Antibody Fv variants against the RecR Toprim domain

The site on the Toprim domain of recombination protein RecR from Synechocystis sp. posed a mixed chemical problem. Its helices and loops set nonpolar side chains among polar and charged ones, so a binder had to cover greasy surface without stranding groups that need hydrogen bonds. All structures and binding outcomes here came from computation, not measurement.

Target sequence: SVICVVSDPRDVIALEKTREFRGKYHVLGGVISPMDGIGPEQLTIQPLLHRVSQPEIKEVILAISPSVEGETTTLYLGKLLQPFTKVTRIAFGLP

Starting Fv: VH: QVQLQESGPGLVKPSQTLSLTCSFSGFSLSTGMTIYGWIRQPSGKGLEWLAYINYDDGKYYNPSLKSRLTISKDTSKNQVSLKITSVTAADTAVYFCARLNYKGAEYWGQGTLVTVSS VL: DIQMTQSTSSLSASVGDRVTITCRASQRIISSLAWYQQKPGKAVKLLIYYASSLYSGVPSRFSGSGSGTDYTLTISSLQQEDFATYFCQQLLGIQFTFGQGTKLEIK

Computed backbone of the complex, before any changes:
């Protein structure tokens, strides 16, 4: 009952290879990027909010790449989710 | 069905403590990753959030009022309470309790009027 | 904290009119915004969430739009029961501030 949020489907594969996480994944499909015209409505944020609101979900892990846009997306999602569920950030790319 | 009911004193003298209780029915306070909050509205004015309390007893207060506010939750009684210390006439308002999720405040009580007057 | 401004406090309109109510945030809230309807003697109702999603049971004549700092609530064909006060609220972060409200009155 933990959801791990990633920006790209390939990140699911990478995290599965570590065998350190046994939970559900949510793929955003990108990051918020005003310069590229990518707003939150173009990402799967609303479906994520619906999943998090389910009673079985106890924690959300944000595992988004630490690029400028990735950090912005992580901060936005943290602010959006933290009132309603436990939010944890992890360093993307660790072995 | 979800119902929220505020209970308060009606009239409070200046400098005293205002105590409010919200009673919930139709659900348990600890389900659904929801938060519970208090919002007030002075006559003819807008809505002002005061405080909310989350699933893990996390408490958040409006910074302009923080030193005077205390929110608490009693899961055995299915109640959420708010105290406001050192009240003045500026605290006269209708007080609402609400249950919120990511969509916003889905359920509101009908509100209870509190008048601060000597 | 994030301030929400509804610059129009009162708006007059007739049944059948298209009405637009605006709300501006002091910083980007990235569509984390709800709209509410308040009538005297009635419980406050959630109309729109996440800036543009229609809440269950709300008539389809209500719609929301906007992004960044600027958001609007539109009523496409005003009905008698729509005369009320409308509030926006931001839900980004821990401070859930409201706009001042816009009262919609019969012309």
């Amino acid at each position: 009952s933990v959801i791990c949020v990633v920006s790209d489907p390939r990140d699911v594969i990478a995290l599965e290879k570590t065998r350190e996480f046994r939970g559900k994944y949510h793929v955003l499909g990108g990051v918020i990027s005003p310069m590229d015209g990518i707003g939150p409505e173009q990402l799967t944020i609303q479906p994520l909010l619906h999943r998090v609101s389910q009673p079985e979900i106890k924690e959300v892990i944000l595992a988004i790449s630490p690029s400028v846009e990735g950090e912005t997306t992580t901060l936005y999602l943290g602010k959006l989710l933290q009132p309603f569920t436990k939010v944890t950030r992890i360093a993307f790319g660790l072995p | 069905q979800v119902q929220l009911q505020e209970s308060g004193p009606g009239l409070v003298k200046p400098s005293q403590t205002l105590s409010l209780t919200c009673s919930f029915s139709g659900f348990s306070l600890s389900t659904g990753m929801t938060i519970y909050g208090w919002i007030r509205q002075p006559s003819g004015k807008g809505l002002e959030w005061l405080a909310y309390i989350n699933y893990d007893d996390g408490k958040y207060y409006n910074p302009s009022l923080k030193s005077r506010l205390t929110i608490s939750k009693d899961t055995s009684k299915n109640q959420v309470s708010l105290k406001i210390t050192s009240v003045t006439a500026a605290d006269t308002a209708v007080y609402f309790c609400a249950r919120l999720n990511y969509k916003g405040a889905e359920y509101w009580g009908q509100g209870t009027l509190v008048t601060v007057s000597s | 904290d994030i301030q929400m401004t509804q610059s129009t406090s009162s708006l007059s309109a007739s049944v059948g009119d298209r009405v637009t109510i605006t709300c501006r945030a002091s910083q980007r809230i990235i569509s984390s915004l709800a709209w509410y309807q308040q009538k005297p003697g009635k419980a406050v109702k959630l109309l729109i969430y996440y800036a543009s999603s229609l809440y269950s049971g709300v008539p389809s004549r209500f719609s929301g739009s906007g992004s960044g700092t600027d958001y609007t609530l539109t009523i496409s064909s005003l009905q008698q029961e729509d005369f009320a006060t409308y509030f926006c609220q931001q839900l980004l972060g821990i401070q859930f501030t409201f706009g001042q409200g816009t009262k919609l009155e019969i012309k």

Numbering is sequential along each chain. Binder residues are marked VH or VL, and unmarked residues belong to the target.

At the start, VH M33, VH I35, VH Y55 and VL F96 gathered around F84, while VH Y102 and VL Y50 lay against the helix bearing L49. VL L92 covered Y76, K79 and L80. Each variant was compared with the baseline, the best design up to that point.

1. In this model, VH N54->M appeared to leave the binder far worse at binding the target. The CDR-H2 asparagine had only grazed P83, and the methionine variant could not be placed reliably on the target, so contacts did not explain the loss. The baseline stood.

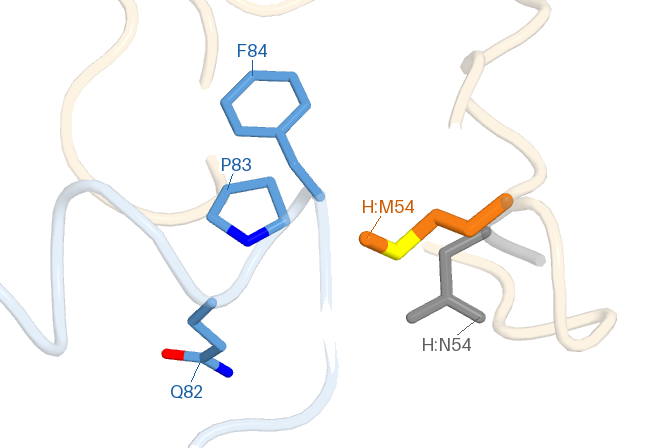
VH N54->M near target Q82, P83 and F84, with the old side chain gray, the new one orange and target residues blue. Only one of the repeated predictions is pictured each time, with dashes for its possible hydrogen bonds; the text counts only contacts that most of the models share.

2. The predicted binding call for VH Y102->W was a large gain. In CDR-H3, tyrosine had rested on L49, H50 and S53. Tryptophan packed against Q46, L49, H50 and F84 and hydrogen-bonded to the L49 backbone. The broader indole probably covered more of the helix while still offering a hydrogen-bond donor. The substitution was carried forward.

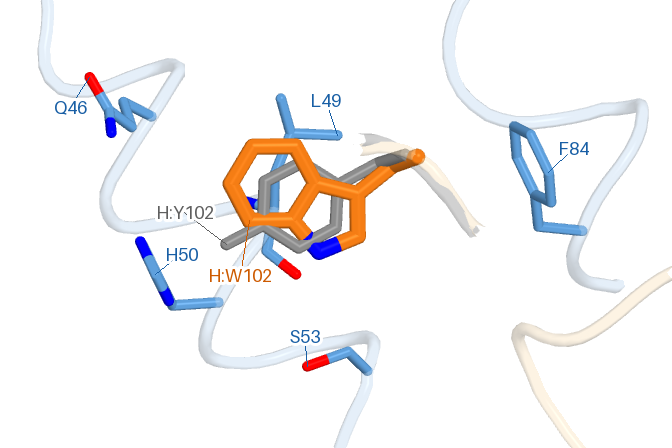
VH Y102->W with target Q46, L49, H50, S53 and F84.

3. VH G32->R + VH N101->T + VL I30->E, against the target: a slight predicted improvement on the baseline. In CDR-H1, glycine had merely brushed F84. Arginine hydrogen-bonded to T85 and the backbones of V52, Q54 and I57, and lay against I57 and K58. Its long reach and multiple donors plausibly suited the carbonyls where the helix gives way to a loop. VH position 101 stayed marginal to F84. The CDR-L1 glutamate kept isoleucine's packing on P40 and Y76, lost L80, and bonded to Y76 through its own backbone. Hydrogen bonds also appeared from VH N54 to the P83 backbone and from VL Y50 to Y76. All three substitutions were kept, their shares unresolved by this variant.

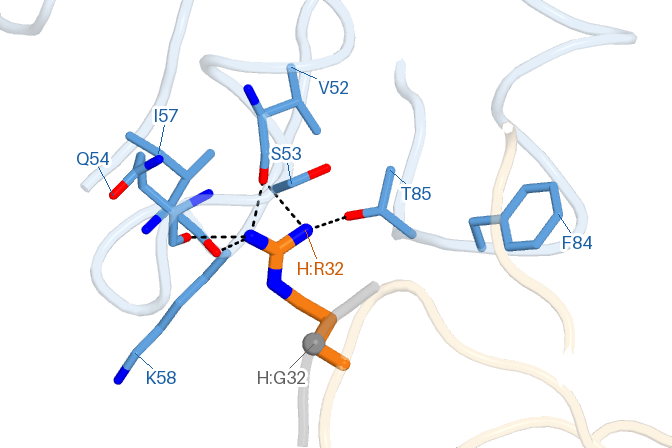
VH G32->R with target V52, Q54, I57, K58 and T85.

4. The VH R32->H + VL Y49->K + VL L92->Y variant's modelled grip was far looser than before. Histidine retained hydrogen bonds to I57 and T85 but not to V52 or Q54. VL framework position 49 remained peripheral, and the CDR-L3 tyrosine lost leucine's contact with L80. VH W102 also left H50, VL Y50 left L49, and VL G93 lost its backbone bond to K79. The damage was widespread and could not be assigned to one substitution. None was kept.

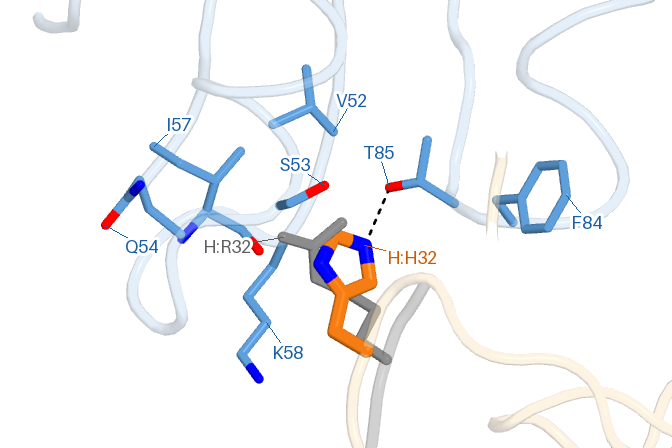
VH R32->H with target V52, Q54, I57, K58 and T85.

5. Applied to this binder, VH M33->I + VL Y50->V + VL S53->Y was predicted to be highly detrimental to binding. The CDR-H1 methionine had packed against V52, S53, F84 and T85, with a backbone-to-backbone bond to F84. In CDR-L2, tyrosine had covered Q46 and L49 and bonded to Y76, while serine had bonded to Q46. No dependable arrangement of the complex emerged, leaving the cause open and the baseline unchanged.

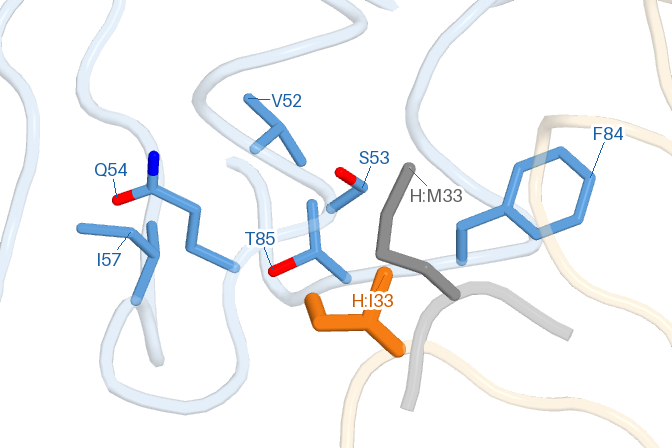
VH M33->I with target V52, S53, F84 and T85.

6. VH M33->Q likely left complex formation about the same, by the computation. Of methionine's packing partners, glutamine kept only S53, but it added a hydrogen bond to the I57 backbone. VH R32 lost its bonds to I57 and T85, and VH N54 its bond to P83. The new polar contact may have offset these losses, or they may have mattered little. Methionine stayed.

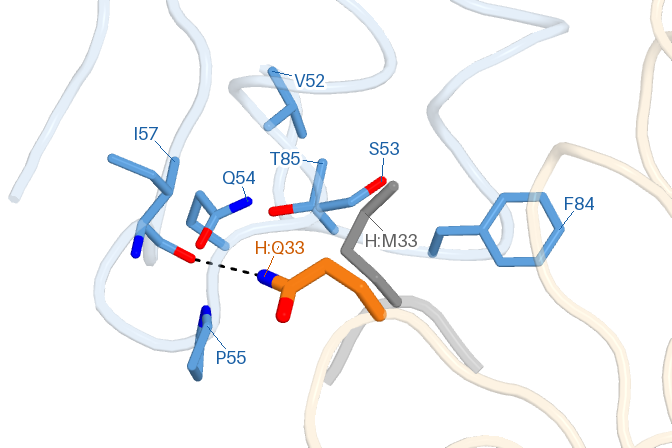
VH M33->Q with target V52, S53, I57, F84 and T85.

7. In this model, VH M33->I + VH T101->N + VL E30->G appeared to leave binding no better or worse. Isoleucine packed only on S53, asparagine skimmed F84 as threonine had, and glycine gave up glutamate's hold on P40 and Y76. The same VH R32 and VH N54 bonds disappeared as in variant 6. New hydrogen bonds, possibly compensating, joined VH Y55 to the T85 backbone, VH W102 to the L49 backbone and the VL I29 backbone to Y76. The baseline was retained.

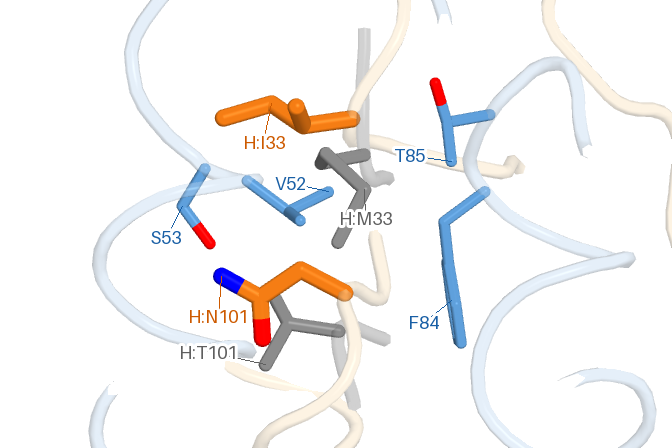
VH M33->I + VH T101->N with target V52, S53, F84 and T85.

8. The computed binding call for VH W102->V was a large loss. In the current baseline, tryptophan spanned Q46, L49 and H50 and hydrogen-bonded to S53. Valine touched L49, V52 and F84 instead, and the VH R32 and VH N54 bonds lost in variant 6 went again. New contacts, including a bond from VH K103 to H50, did not rescue it. The order of tryptophan over tyrosine, with valine also far behind tryptophan, suggested a need for a broad ring beyond simple hydrophobicity. Tryptophan stayed.

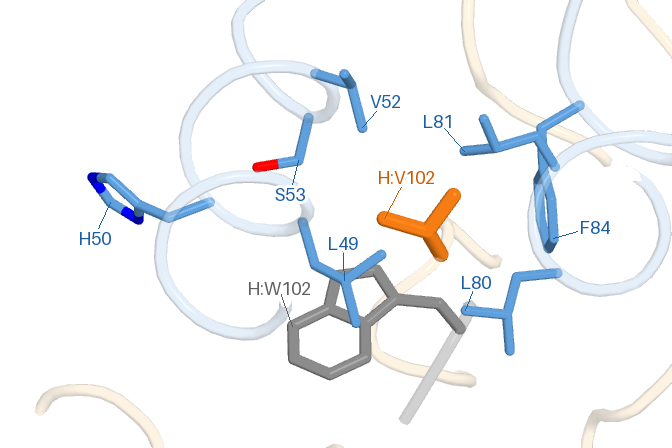
VH W102->V with target L49, H50, V52, S53 and F84.

9. VL S53->H, against the target: a slight predicted regression from the baseline. Histidine preserved serine's hydrogen bond to Q46 and added packing there. However, VL Y50 traded Q46 and L49 for E41, and VH Y55 came off F84. The bulkier ring may have displaced its CDR-L2 neighbour. Serine was retained.

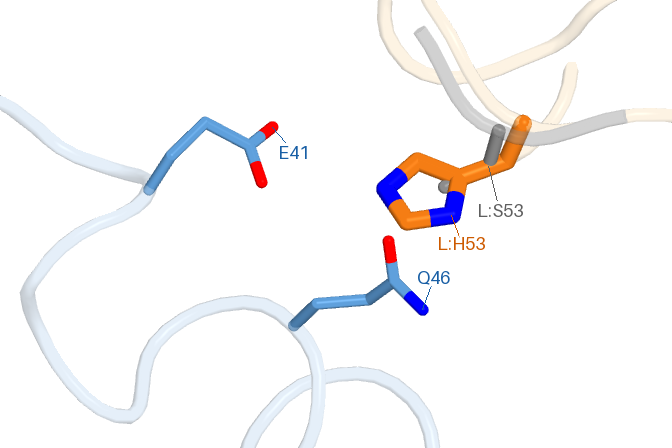
VL S53->H with target E41 and Q46.

10. The VL G93->F variant's predicted grip was no tighter or looser than before. The CDR-L3 glycine had bonded backbone to backbone with K79, which phenylalanine scarcely reached. VL F96 left P83 and F84, but VH I35 and VH Y52 picked up P83, and VH R32 bonded to the K58 backbone. These shifts seemed to cancel, and the baseline stood.

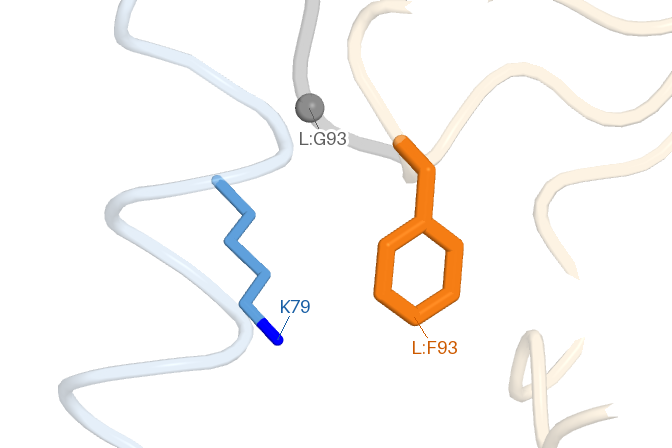
VL G93->F with target K79.

11. Applied to this binder, VH M33->I + VL R28->L + VL L92->Q was predicted to be severely detrimental to binding. The CDR-L1 arginine had touched P34, and the CDR-L3 leucine had covered Y76, K79 and L80. The variant's placement was too uncertain to read new contacts. Because VH M33->I had been tolerated in variant 7, suspicion leaned toward the VL substitutions, though neither was isolated. All were dropped.

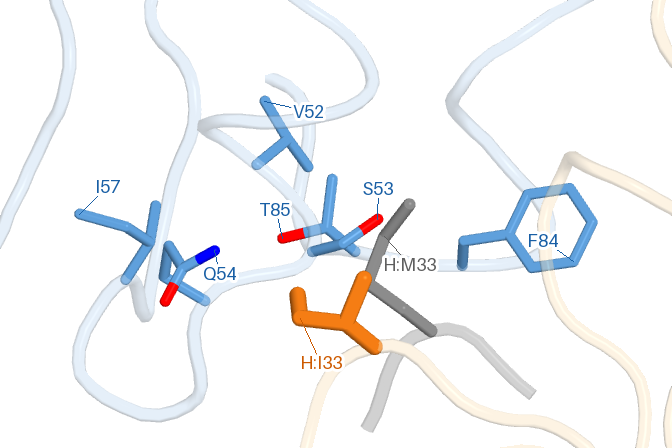
VH M33->I with target V52, S53, I57, F84 and T85.

12. VH R32->F + VH L100->Y + VL G93->D likely disfavored complex formation in the model. Phenylalanine, lacking side-chain donors, lost arginine's hydrogen bonds and leaned only on K58. VH position 100 in CDR-H3 stayed at the fringe of F84, and aspartate lost the K79 bond without finding a stable partner. VL L92 also left L80 and VL F96 left P83, although VH Y55 and VH Y60 gained bonds to T85 and Q82, respectively. The set was not kept.

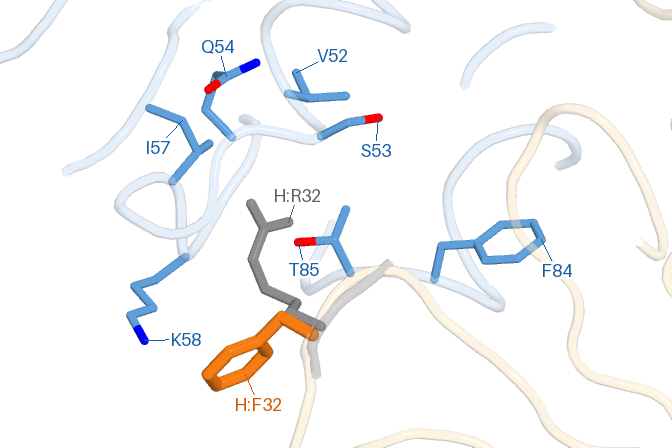
VH R32->F with target V52, Q54, I57, K58 and T85.

13. In this model, VH R32->G appeared to leave the binder worse at binding the target. Arginine's network gave way to a glancing contact with F84, and VH N54 lost its P83 bond. Gains by VH Y52 on P83 and VH W102 on the L49 backbone did not make up for it. This reversion isolated arginine as a contributor to variant 3, and it stayed.

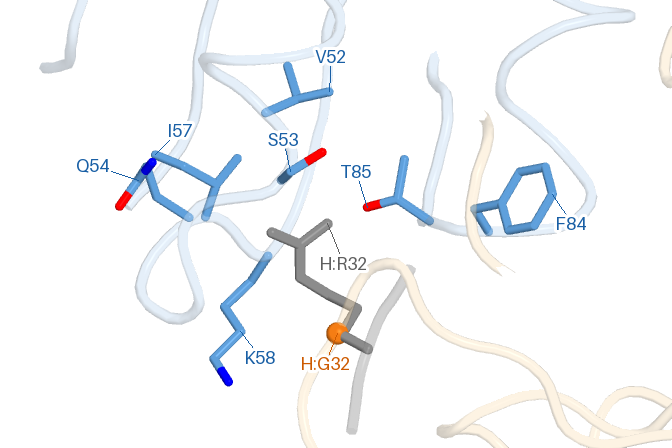
VH R32->G with target V52, Q54, I57, F84 and T85.

14. The predicted binding call for VL S32->A + VL I94->S + VL F96->H was a gain. In CDR-L1, alanine grazed L80 as serine had. In CDR-L3, serine exchanged isoleucine's faint contact with P83 for one with Q82, and histidine only brushed F84 where phenylalanine had packed on P83 and F84. Meanwhile, VH R32 gained packing on T85, and VH I35 on P83. Smaller CDR-L3 side chains may have let VH settle closer, but the contacts did not clearly explain the gain. All three were carried forward.

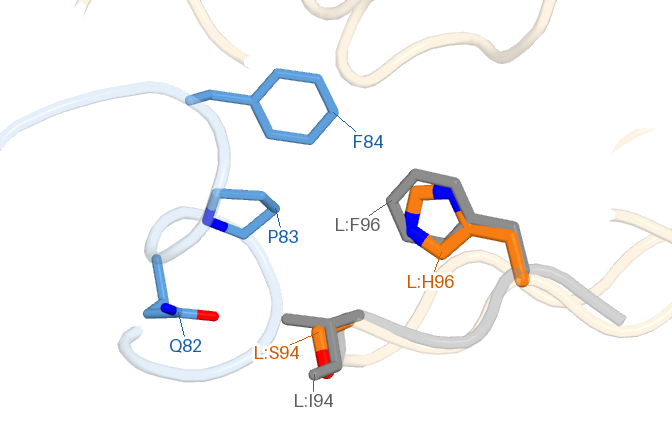
VL F96->H + VL I94->S with target Q82, P83 and F84.

Variant 14 was the best design overall, with a confidently modelled interface and far better predicted binding than the start. It carried VH G32->R + VH N101->T + VH Y102->W + VL I30->E + VL S32->A + VL I94->S + VL F96->H.

Final Fv: VH: QVQLQESGPGLVKPSQTLSLTCSFSGFSLSTRMTIYGWIRQPSGKGLEWLAYINYDDGKYYNPSLKSRLTISKDTSKNQVSLKITSVTAADTAVYFCARLTWKGAEYWGQGTLVTVSS VL: DIQMTQSTSSLSASVGDRVTITCRASQRIESALAWYQQKPGKAVKLLIYYASSLYSGVPSRFSGSGSGTDYTLTISSLQQEDFATYFCQQLLGSQHTFGQGTKLEIK

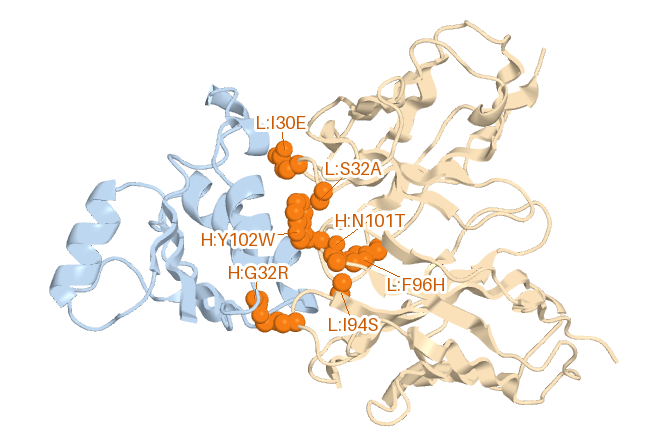
The whole final complex, with the target pale blue, the binder pale orange and side chains that differ from the start as orange spheres.

The predictions most clearly favored a broad aromatic at VH 102, tryptophan against Q46, L49 and H50, and a long hydrogen-bond donor at VH 32, arginine reaching the backbones of V52, Q54 and I57. Around these, VH M33, VH I35, VH Y52, VH Y55 and VH Y60 covered the P83 to T85 stretch, though VH 33 also accepted glutamine. VL Y50 and VL L92 supplied aromatic and aliphatic packing, and were replaced only within combinations that fared badly. The predictions also favored asparagine at VH 54, a small polar residue at VL 53, and VL A32, VL S94 and VL H96 as a group. They argued against valine at VH 102, removing the VH 32 arginine, methionine at VH 54 and, more mildly, histidine at VL 53.